# Fitting a minibinder to a PEGA domain-containing protein

The starting design is a 64-residue minibinder that lays three strands against a PEGA domain-containing protein from Polyangium.

Target sequence, possibly one domain of the protein: MLRPLLASATLLSLLTLAGCDECGEIDCSCLQGGIVVTVVDATTKQPLVGAKVAIGNELCPSNGPDHVCNVPGGTYSVQVSATGYAAKTVSIVLPEPQGEGCCVCGDIVEQTVELTQMP

Starting design: SRKQLITARVPAPYENLTPIYEGMELFERIERELRRRGFPARLFVGANPLENGVEPEFVILVEV

Co-folded model of the target and the binder:
């Protein structure tokens, strides 16, 4: 049963597994996957804090220059921007999880994106 | 080792900011506990724009 976010139920709802009755007692804690993007200056290679990384209308959470997009397997147009830099869109493939069964763990793909300063 | 995500969103609408602060505190505790146990863990925070506000999202990237 899914619960509202007010308590730890939000973490449980993310861990509540679709069709748990179909799979019996299996706890599939590894179903999450995603794309990790690090944004750097193309010339200096210095990390760019405050950059934005988005897929469609969804802004990916950040920690400094690093961003994580929690998405299922697929091919994504990842939009990368920062103040003072030319925006860039990159195509990133997140492989579909392999296997048939109750616990098909999501993959994590990591990529560095370089942005060029605007004149 | 294997990388995994632990995630949550604060669904809109919300009557006050308490769920956002509780969510942030909870995820900071999870990150801290994972690190204490020896798992590399990093907390990522975001806020998706909505027509009438934002939707906070918390993500922990952990290596198990």
């Amino acid at each position: 049963m899914l619960r509202p976010l007010l308590a730890s139920a939000t973490l449980l709802s993310l861990l509540t597994l679709a069709g748990c009755d179909e799979c019996g007692e299996i706890d599939c804690s590894c179903l999450q996957g995603g794309i990790v993007v690090t944004v750097v200056d193309a010339t200096t290679k210095q990390p760019l804090v405050g950059a934005k990384v988005a897929i469609g209308n969804e802004l990916c959470p950040s920690n400094g220059p690093d961003h994580v997009c929690n998405v299922p397997g697929g091919t994504y147009s990842v939009q990368v921007s920062a103040t003072g830099y030319a925006a860039k869109t990159v195509s990133i493939v997140l492989p579909e999880p392999q296997g048939e069964g109750c616990c098909v763990c999501g993959d994590i793909v990591e990529q560095t994106v370089e942005l060029t300063q605007m004149p | 080792s294997r990388k995994q995500l632990i995630t949550a969103r604060v669904p809109a609408p919300y009557e006050n900011l308490t769920p956002i602060y509780e969510g942030m505190e909870l995820f900071e505790r999870i990150e801290r506990e994972l690190r204490r146990r020896g798992f590399p863990a990093r907390l990522f925070v975001g806020a998706n724009p909505l027509e009438n506000g934002v939707e906070p999202e918390f993500v922990i990237l952990v290596e198990v």

On the binder's first strand, Lys3 and Arg9 form salt bridges with target Glu110 and Glu58, while Leu5 rests against target Val68, Asn70 and Ile108. The second strand, which includes Arg42, Phe44 and Asn48, follows the target from Glu58 to Val68. The third lies over target Pro61 and Val68, and a binder helix meets target Leu11.

All structures here are computed, and every ranking reflects a prediction about the interface, with nothing measured. Substitutions are always in the binder, and each design is made from and compared with the best design so far.

## The strand face and its charged borders

How does the starting design respond to Phe44→Tyr + Ala47→Gly?

It ranks worse. Tyrosine keeps phenylalanine's neighbours, target Pro61 to Asn63 and Asp66 to Val68, while glycine gives up a faint contact with target Leu59. The binder shifts, its Arg42 gaining hydrogen bonds to target Asn63 and its Asn48 leaving target Glu58 and Leu59. Either the added hydroxyl or the more flexible backbone could be responsible.

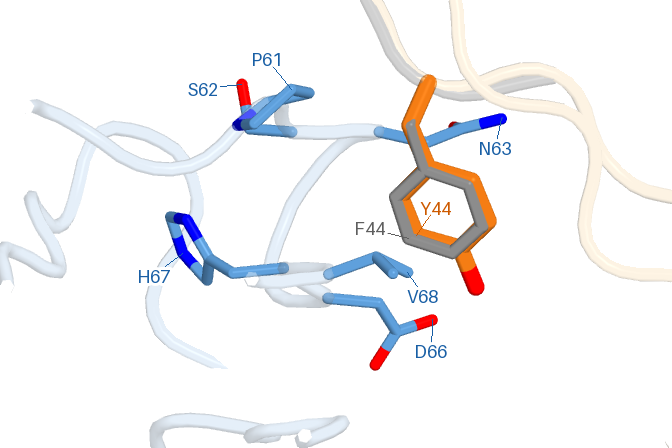
Phe44→Tyr is overlaid in the new pose, with the old side chain gray, the new one orange and target residues, including Pro61, Asn63 and Val68, blue. These views use one predicted model apiece and draw its polar contacts as dashes; the description keeps to bonds found in a majority of the models.

What follows from Lys3→Leu + Leu61→Tyr?

The design ranks far worse, and no reliable placement on the target emerges. Leucine cannot replace Lys3's salt bridge to target Glu110, and tyrosine adds bulk where binder Leu61 only grazed target Val36. Their effects cannot be separated.

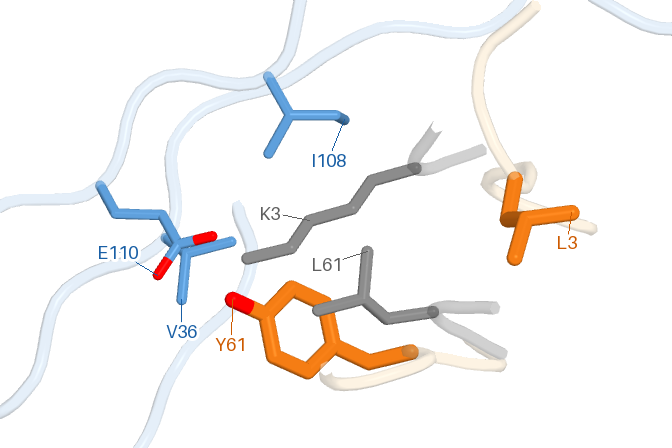
Lys3→Leu + Leu61→Tyr is laid onto the earlier pose beside target Val36, Ile108 and Glu110.

Where does Arg2→Val + Lys3→Tyr place the design?

It ranks worse. Binder position 2, in a loop, has no lasting contact either way. Tyr3 still leans on target Ile108, but the salt bridge to target Glu110 is gone, and a shift draws binder Leu5 off target Val68. The lost charge pair is a plausible cause.

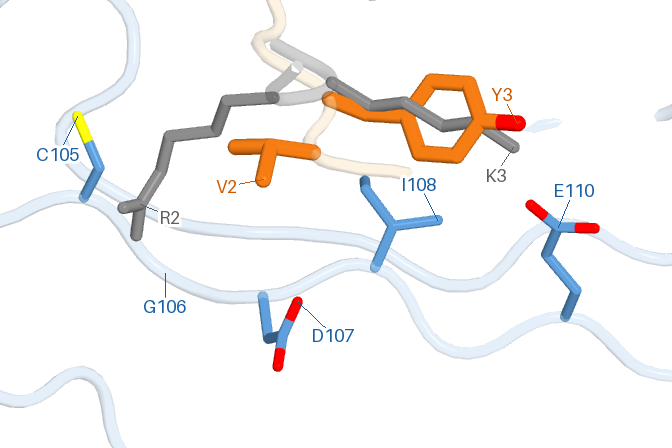
Arg2→Val + Lys3→Tyr appears with target Cys105, Ile108 and Glu110.

What does Arg42→Lys + Asn48→Ile do?

The ranking stays about level, so the starting design is retained. Lys42 preserves the salt bridge to target Asp66, suggesting that either positive side chain serves. Ile48 loses asparagine's contact with target Glu58 and its hydrogen bond to the backbone of target Leu59, with no evident net cost.

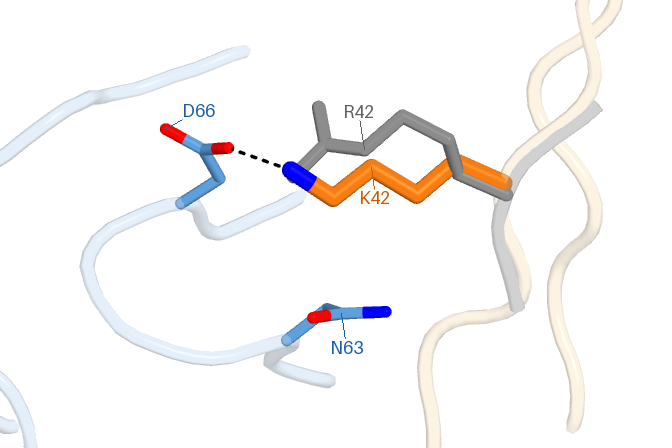
Arg42→Lys is shown beside target Asn63 and Asp66.

How does Thr7→Ser + Asn48→Lys fare?

It ranks better and becomes the best design so far. The smaller Ser7 keeps the first strand's hydrogen bond to target Asn70. Lys48 trades the bond to target Leu59 for a salt bridge with target Glu58, and in the shifted pose binder Glu57 is no longer near that same acid. Better charge matching may explain the gain, though neither substitution is tested alone.

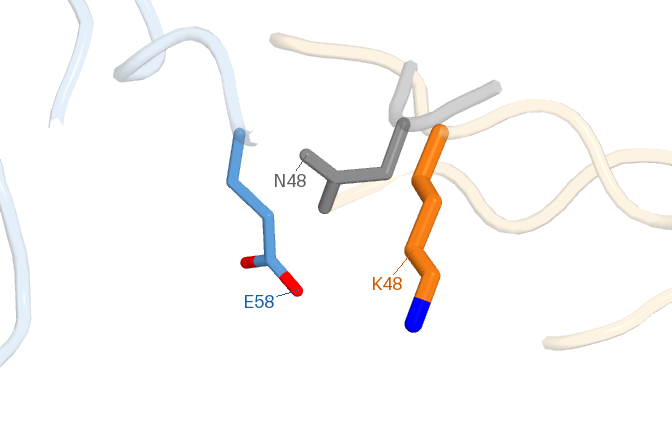
Asn48→Lys is overlaid in the new pose beside target Glu58.

## Around target Pro61

What comes of Phe44→Asn + Gly46→Trp?

This design ranks far worse, with no dependable bound arrangement. Small, polar asparagine replaces a ring that covered the target patch around Pro61 and Val68. Tryptophan meanwhile brings a large ring where glycine just brushed target Pro61. Lost packing and crowding are both possible.

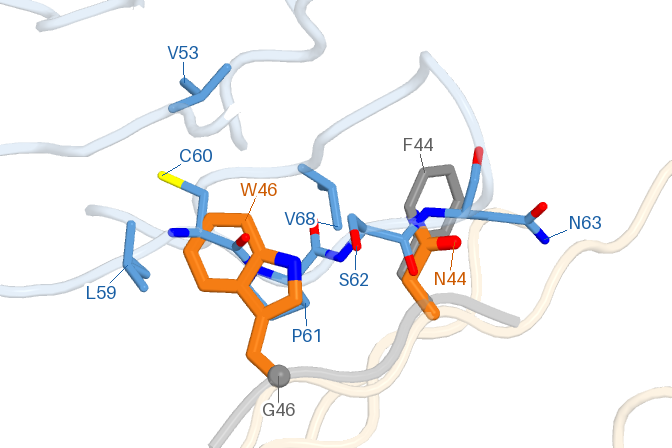
Phe44→Asn + Gly46→Trp is laid onto the earlier pose near target Leu59, Pro61 and Val68.

And what of Phe44→Arg + Val64→Arg?

The result ranks far worse, and the binder's position becomes uncertain. Binder Val64 lies in a loop without a stable target contact, so suspicion falls on exchanging Phe44's flat, nonpolar ring for a flexible, charged chain. An effect from the loop cannot be excluded.

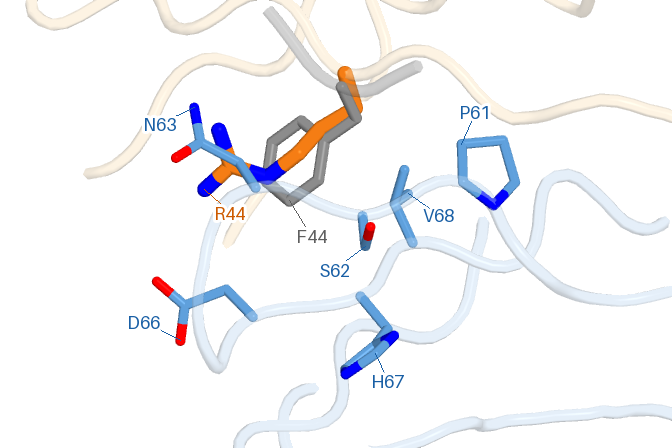
Phe44→Arg is laid onto the earlier pose among target Pro61, Asn63, Asp66 and Val68.

How does Val45→Arg + Glu57→Met + Val59→Trp compare?

It ranks far worse and cannot be placed with confidence. Beforehand, binder Val45 shares a backbone hydrogen bond with target Ser62, and binder Glu57 and Val59 both touch target Pro61. Valine favors strands, so replacing two may unsettle the sheet, and tryptophan may be too large for the space by target Val68.

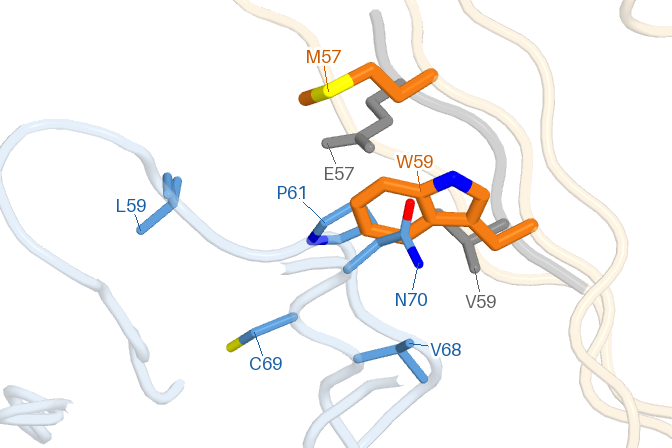
Glu57→Met + Val59→Trp is drawn with target Pro61, Val68 and Asn70.

## The binder's helix and second strand

What is the effect of Arg29→Asp + Gly46→Ser?

The design ranks better, and both substitutions carry forward. As the pose adjusts, Ser46 settles against target Pro61, which glycine scarcely reached, so a small side chain may fill a gap. Binder position 29, on the helix, makes no consistent contact in either form, though its charge reversal could act indirectly.

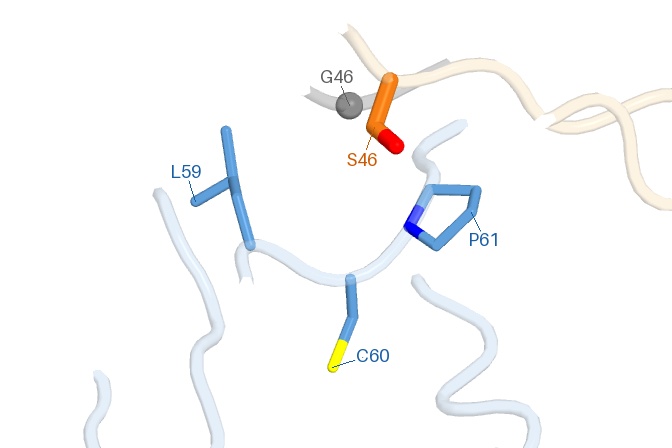
Gly46→Ser appears beside target Leu59, Cys60 and Pro61.

Where does Asp29→Arg + Val45→Ile + Lys48→Asn land?

It ranks far worse. Ile45 retains the backbone bond to target Ser62, and Arg29 stays off the interface. The binder shifts, bringing its Ile6 against target Leu14, while Asn48 offers nothing in place of the salt bridge to target Glu58. That unreplaced contact may contribute to the drop.

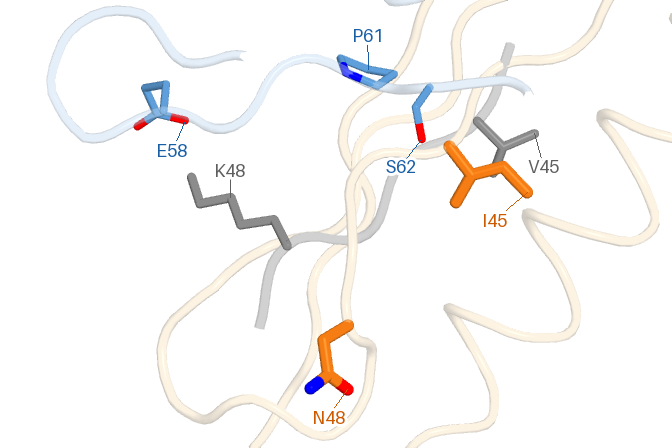
Val45→Ile + Lys48→Asn is shown with target Glu58, Pro61 and Ser62.

What happens with Glu25→Asp + Phe27→Tyr?

The design ranks about the same and is not kept. Although the pose moves, neither helix position steadily touches the target before or after, which fits the small effect of these conservative substitutions.

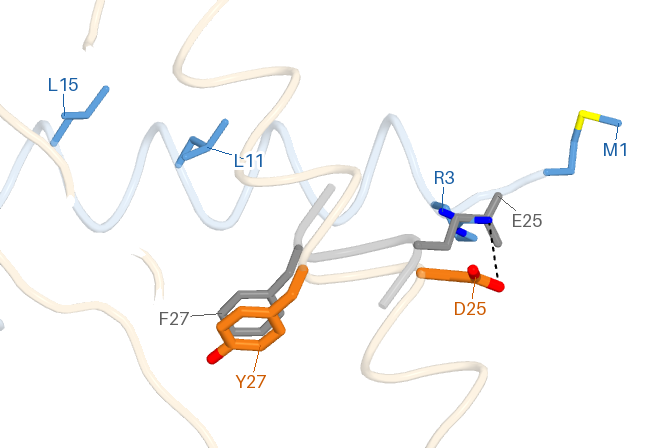
Glu25→Asp + Phe27→Tyr is drawn with target Met1, Arg3, Leu11 and Leu15.

## The strand ends and the target's acids

How does the design take Arg2→Phe + Lys3→Glu + Lys48→Gln?

It ranks far worse. The salt bridges to target Glu110 and Glu58 both disappear, and all three new side chains merely skim the surface. Binder Leu5 also slips off target Val68 and Ile108. Removing positive charge opposite an acidic surface is a likely cause.

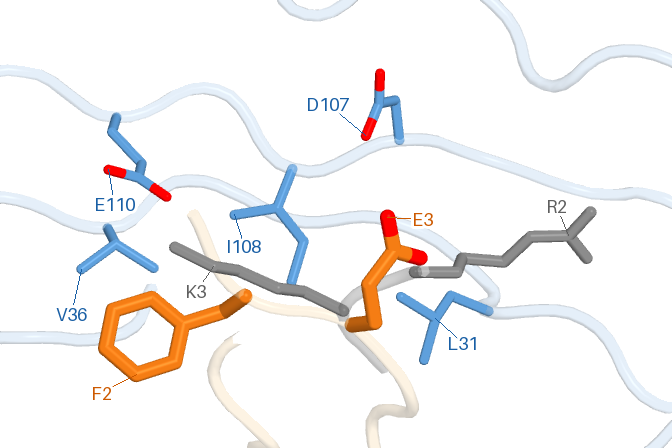
Arg2→Phe + Lys3→Glu is overlaid in the new pose near target Asp107, Ile108 and Glu110.

What does Gln4→Ile + Lys48→Asn bring?

This pair ranks far worse. On the first strand, Gln4's packing against target Cys30 gives way to glancing contacts with target Leu14, Leu31 and Ile108. Asn48 loses the salt bridge to target Glu58 and finds no partner in the shifted pose. Either loss could matter.

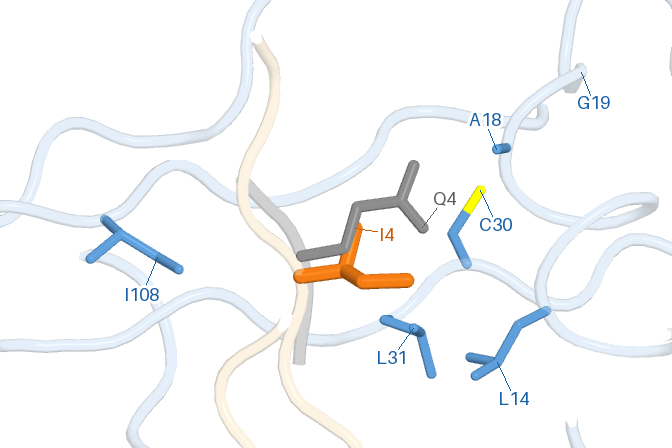
Gln4→Ile appears among target Leu14, Cys30, Leu31 and Ile108.

How does Ser7→Thr + Asp29→Arg + Arg42→Glu turn out?

The design ranks worse. Thr7 keeps the hydrogen bond to target Asn70, and Arg29 has no regular partner. Glu42, however, puts a negative charge beside target Asp66, where arginine made a salt bridge. Repulsion is the most direct reading, though it is not isolated.

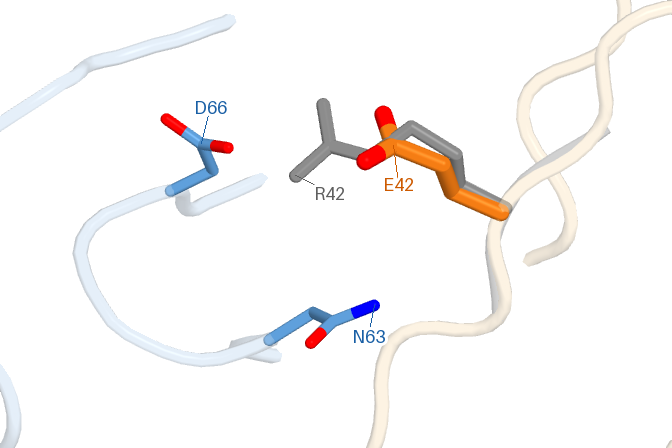
Arg42→Glu is shown beside target Asn63 and Asp66.

## Along target Glu58 to Asp66

What results from Asp29→Arg + Lys48→Asn + Pro56→Phe?

It ranks better, and all three substitutions enter the best design so far. The salt bridge to target Glu58 is lost, but this time Asn48 lies against that residue, and both Asn48 and binder Ser46 hydrogen-bond to the backbone of target Leu59. The gain comes despite binder Glu55 nearing target Glu58 and the loss of some first-strand packing.

Neither Arg29 nor Phe56 holds a target contact. Since Arg29 and Asn48 also occur together in a design that ranks far worse, replacing the third strand's proline may help by letting the sheet settle differently. The contacts alone do not establish this.

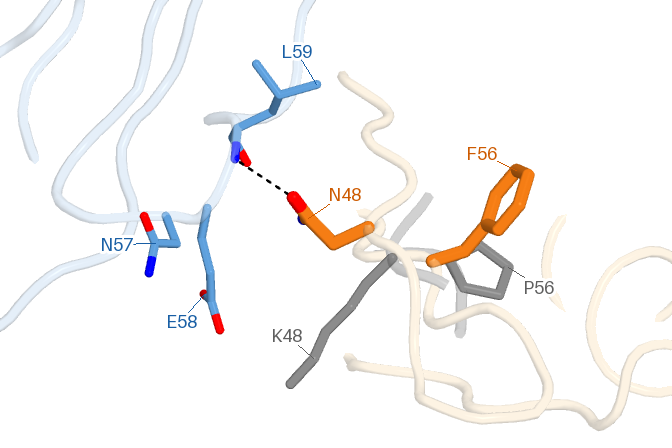
Lys48→Asn + Pro56→Phe is drawn with target Asn57, Glu58 and Leu59.

Where does Leu43→Asn + Asn48→Trp + Glu57→Asn stand?

It ranks far worse, leaving no trustworthy pose. Tryptophan lacks the amide with which Asn48 probably bonded to target Leu59, and the shorter Asn57 may miss glutamate's hydrogen bond to target Asn70. Leu43 bonded to target Asn63 through its backbone, so its replacement might instead disturb the binder's fold.

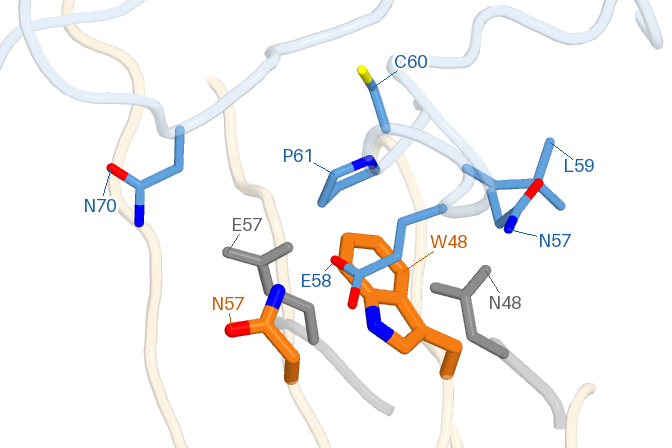
Asn48→Trp + Glu57→Asn is laid onto the earlier pose near target Glu58, Leu59, Pro61 and Asn70.

What is the outcome of Arg2→Val + Ser46→Met?

The design ranks far worse. Val2 loses only a slight contact with target Cys105. Met46 spreads over target Leu59, Cys60 and Pro61 but gives up serine's hydrogen bond, and binder Asn48 and Glu57 lose theirs too. The longer side chain appears to disrupt the neighbouring polar contacts.

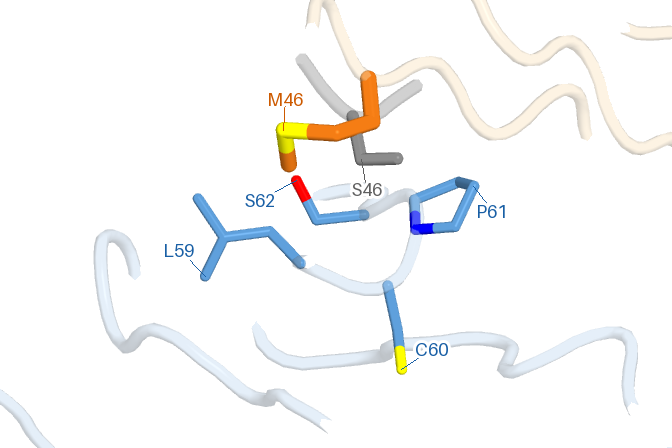
Ser46→Met appears alongside target Leu59, Cys60, Pro61 and Ser62.

How does Glu22→Asn + Arg42→Lys rank?

It ranks essentially the same and is not carried forward. Binder position 22, on the helix, has no steady partner either way. Lys42 moves its packing from target Asp66 to Asn63 while keeping the Asp66 salt bridge, again suggesting that charge matters more here than shape.

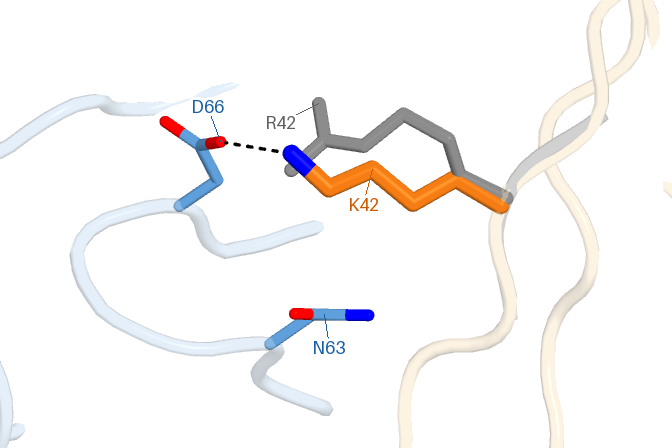
Arg42→Lys is drawn next to target Asn63 and Asp66.

## What the target wants from a binder

The best design overall carries Thr7→Ser + Gly46→Ser + Pro56→Phe, with positions 29 and 48 back at their starting residues. It ranks far better than the start, and its interface is predicted with confidence.

Final design: SRKQLISARVPAPYENLTPIYEGMELFERIERELRRRGFPARLFVSANPLENGVEFEFVILVEV

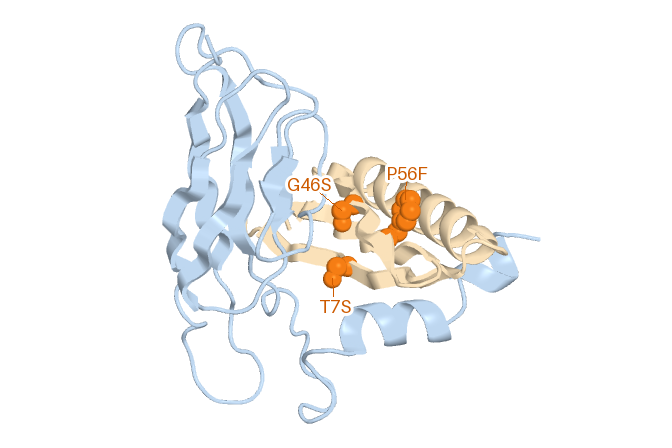
The final complex shows the target in pale blue and the binder in pale orange, with side chains that differ from the start as orange spheres.

The predictions favor a nonpolar centre, with binder Leu5, Phe44 and Val59 covering target Pro61, Val68 and Ile108. Around it, they favor positive side chains facing acids: binder Lys3 at target Glu110, arginine or lysine at binder position 42 opposite target Asp66, and binder Arg9, which is never varied, at target Glu58.

Hydrogen bonds complete the modelled fit. The binder's backbone at positions 43 and 45 meets target Asn63 and Ser62, while its Ser7 and Glu57 reach target Asn70. Small, polar Ser46 and Asn48 engage the backbone of target Leu59 in the design carrying Phe56. With proline at binder position 56, the higher-ranking designs use Lys48 to pair with target Glu58.

The predictions disfavor designs that replace binder Phe44, put bulky residues at positions 46 or 59, remove the positive charge at 3 or reverse it at 42. Because these substitutions all come with others, each preference remains an inference.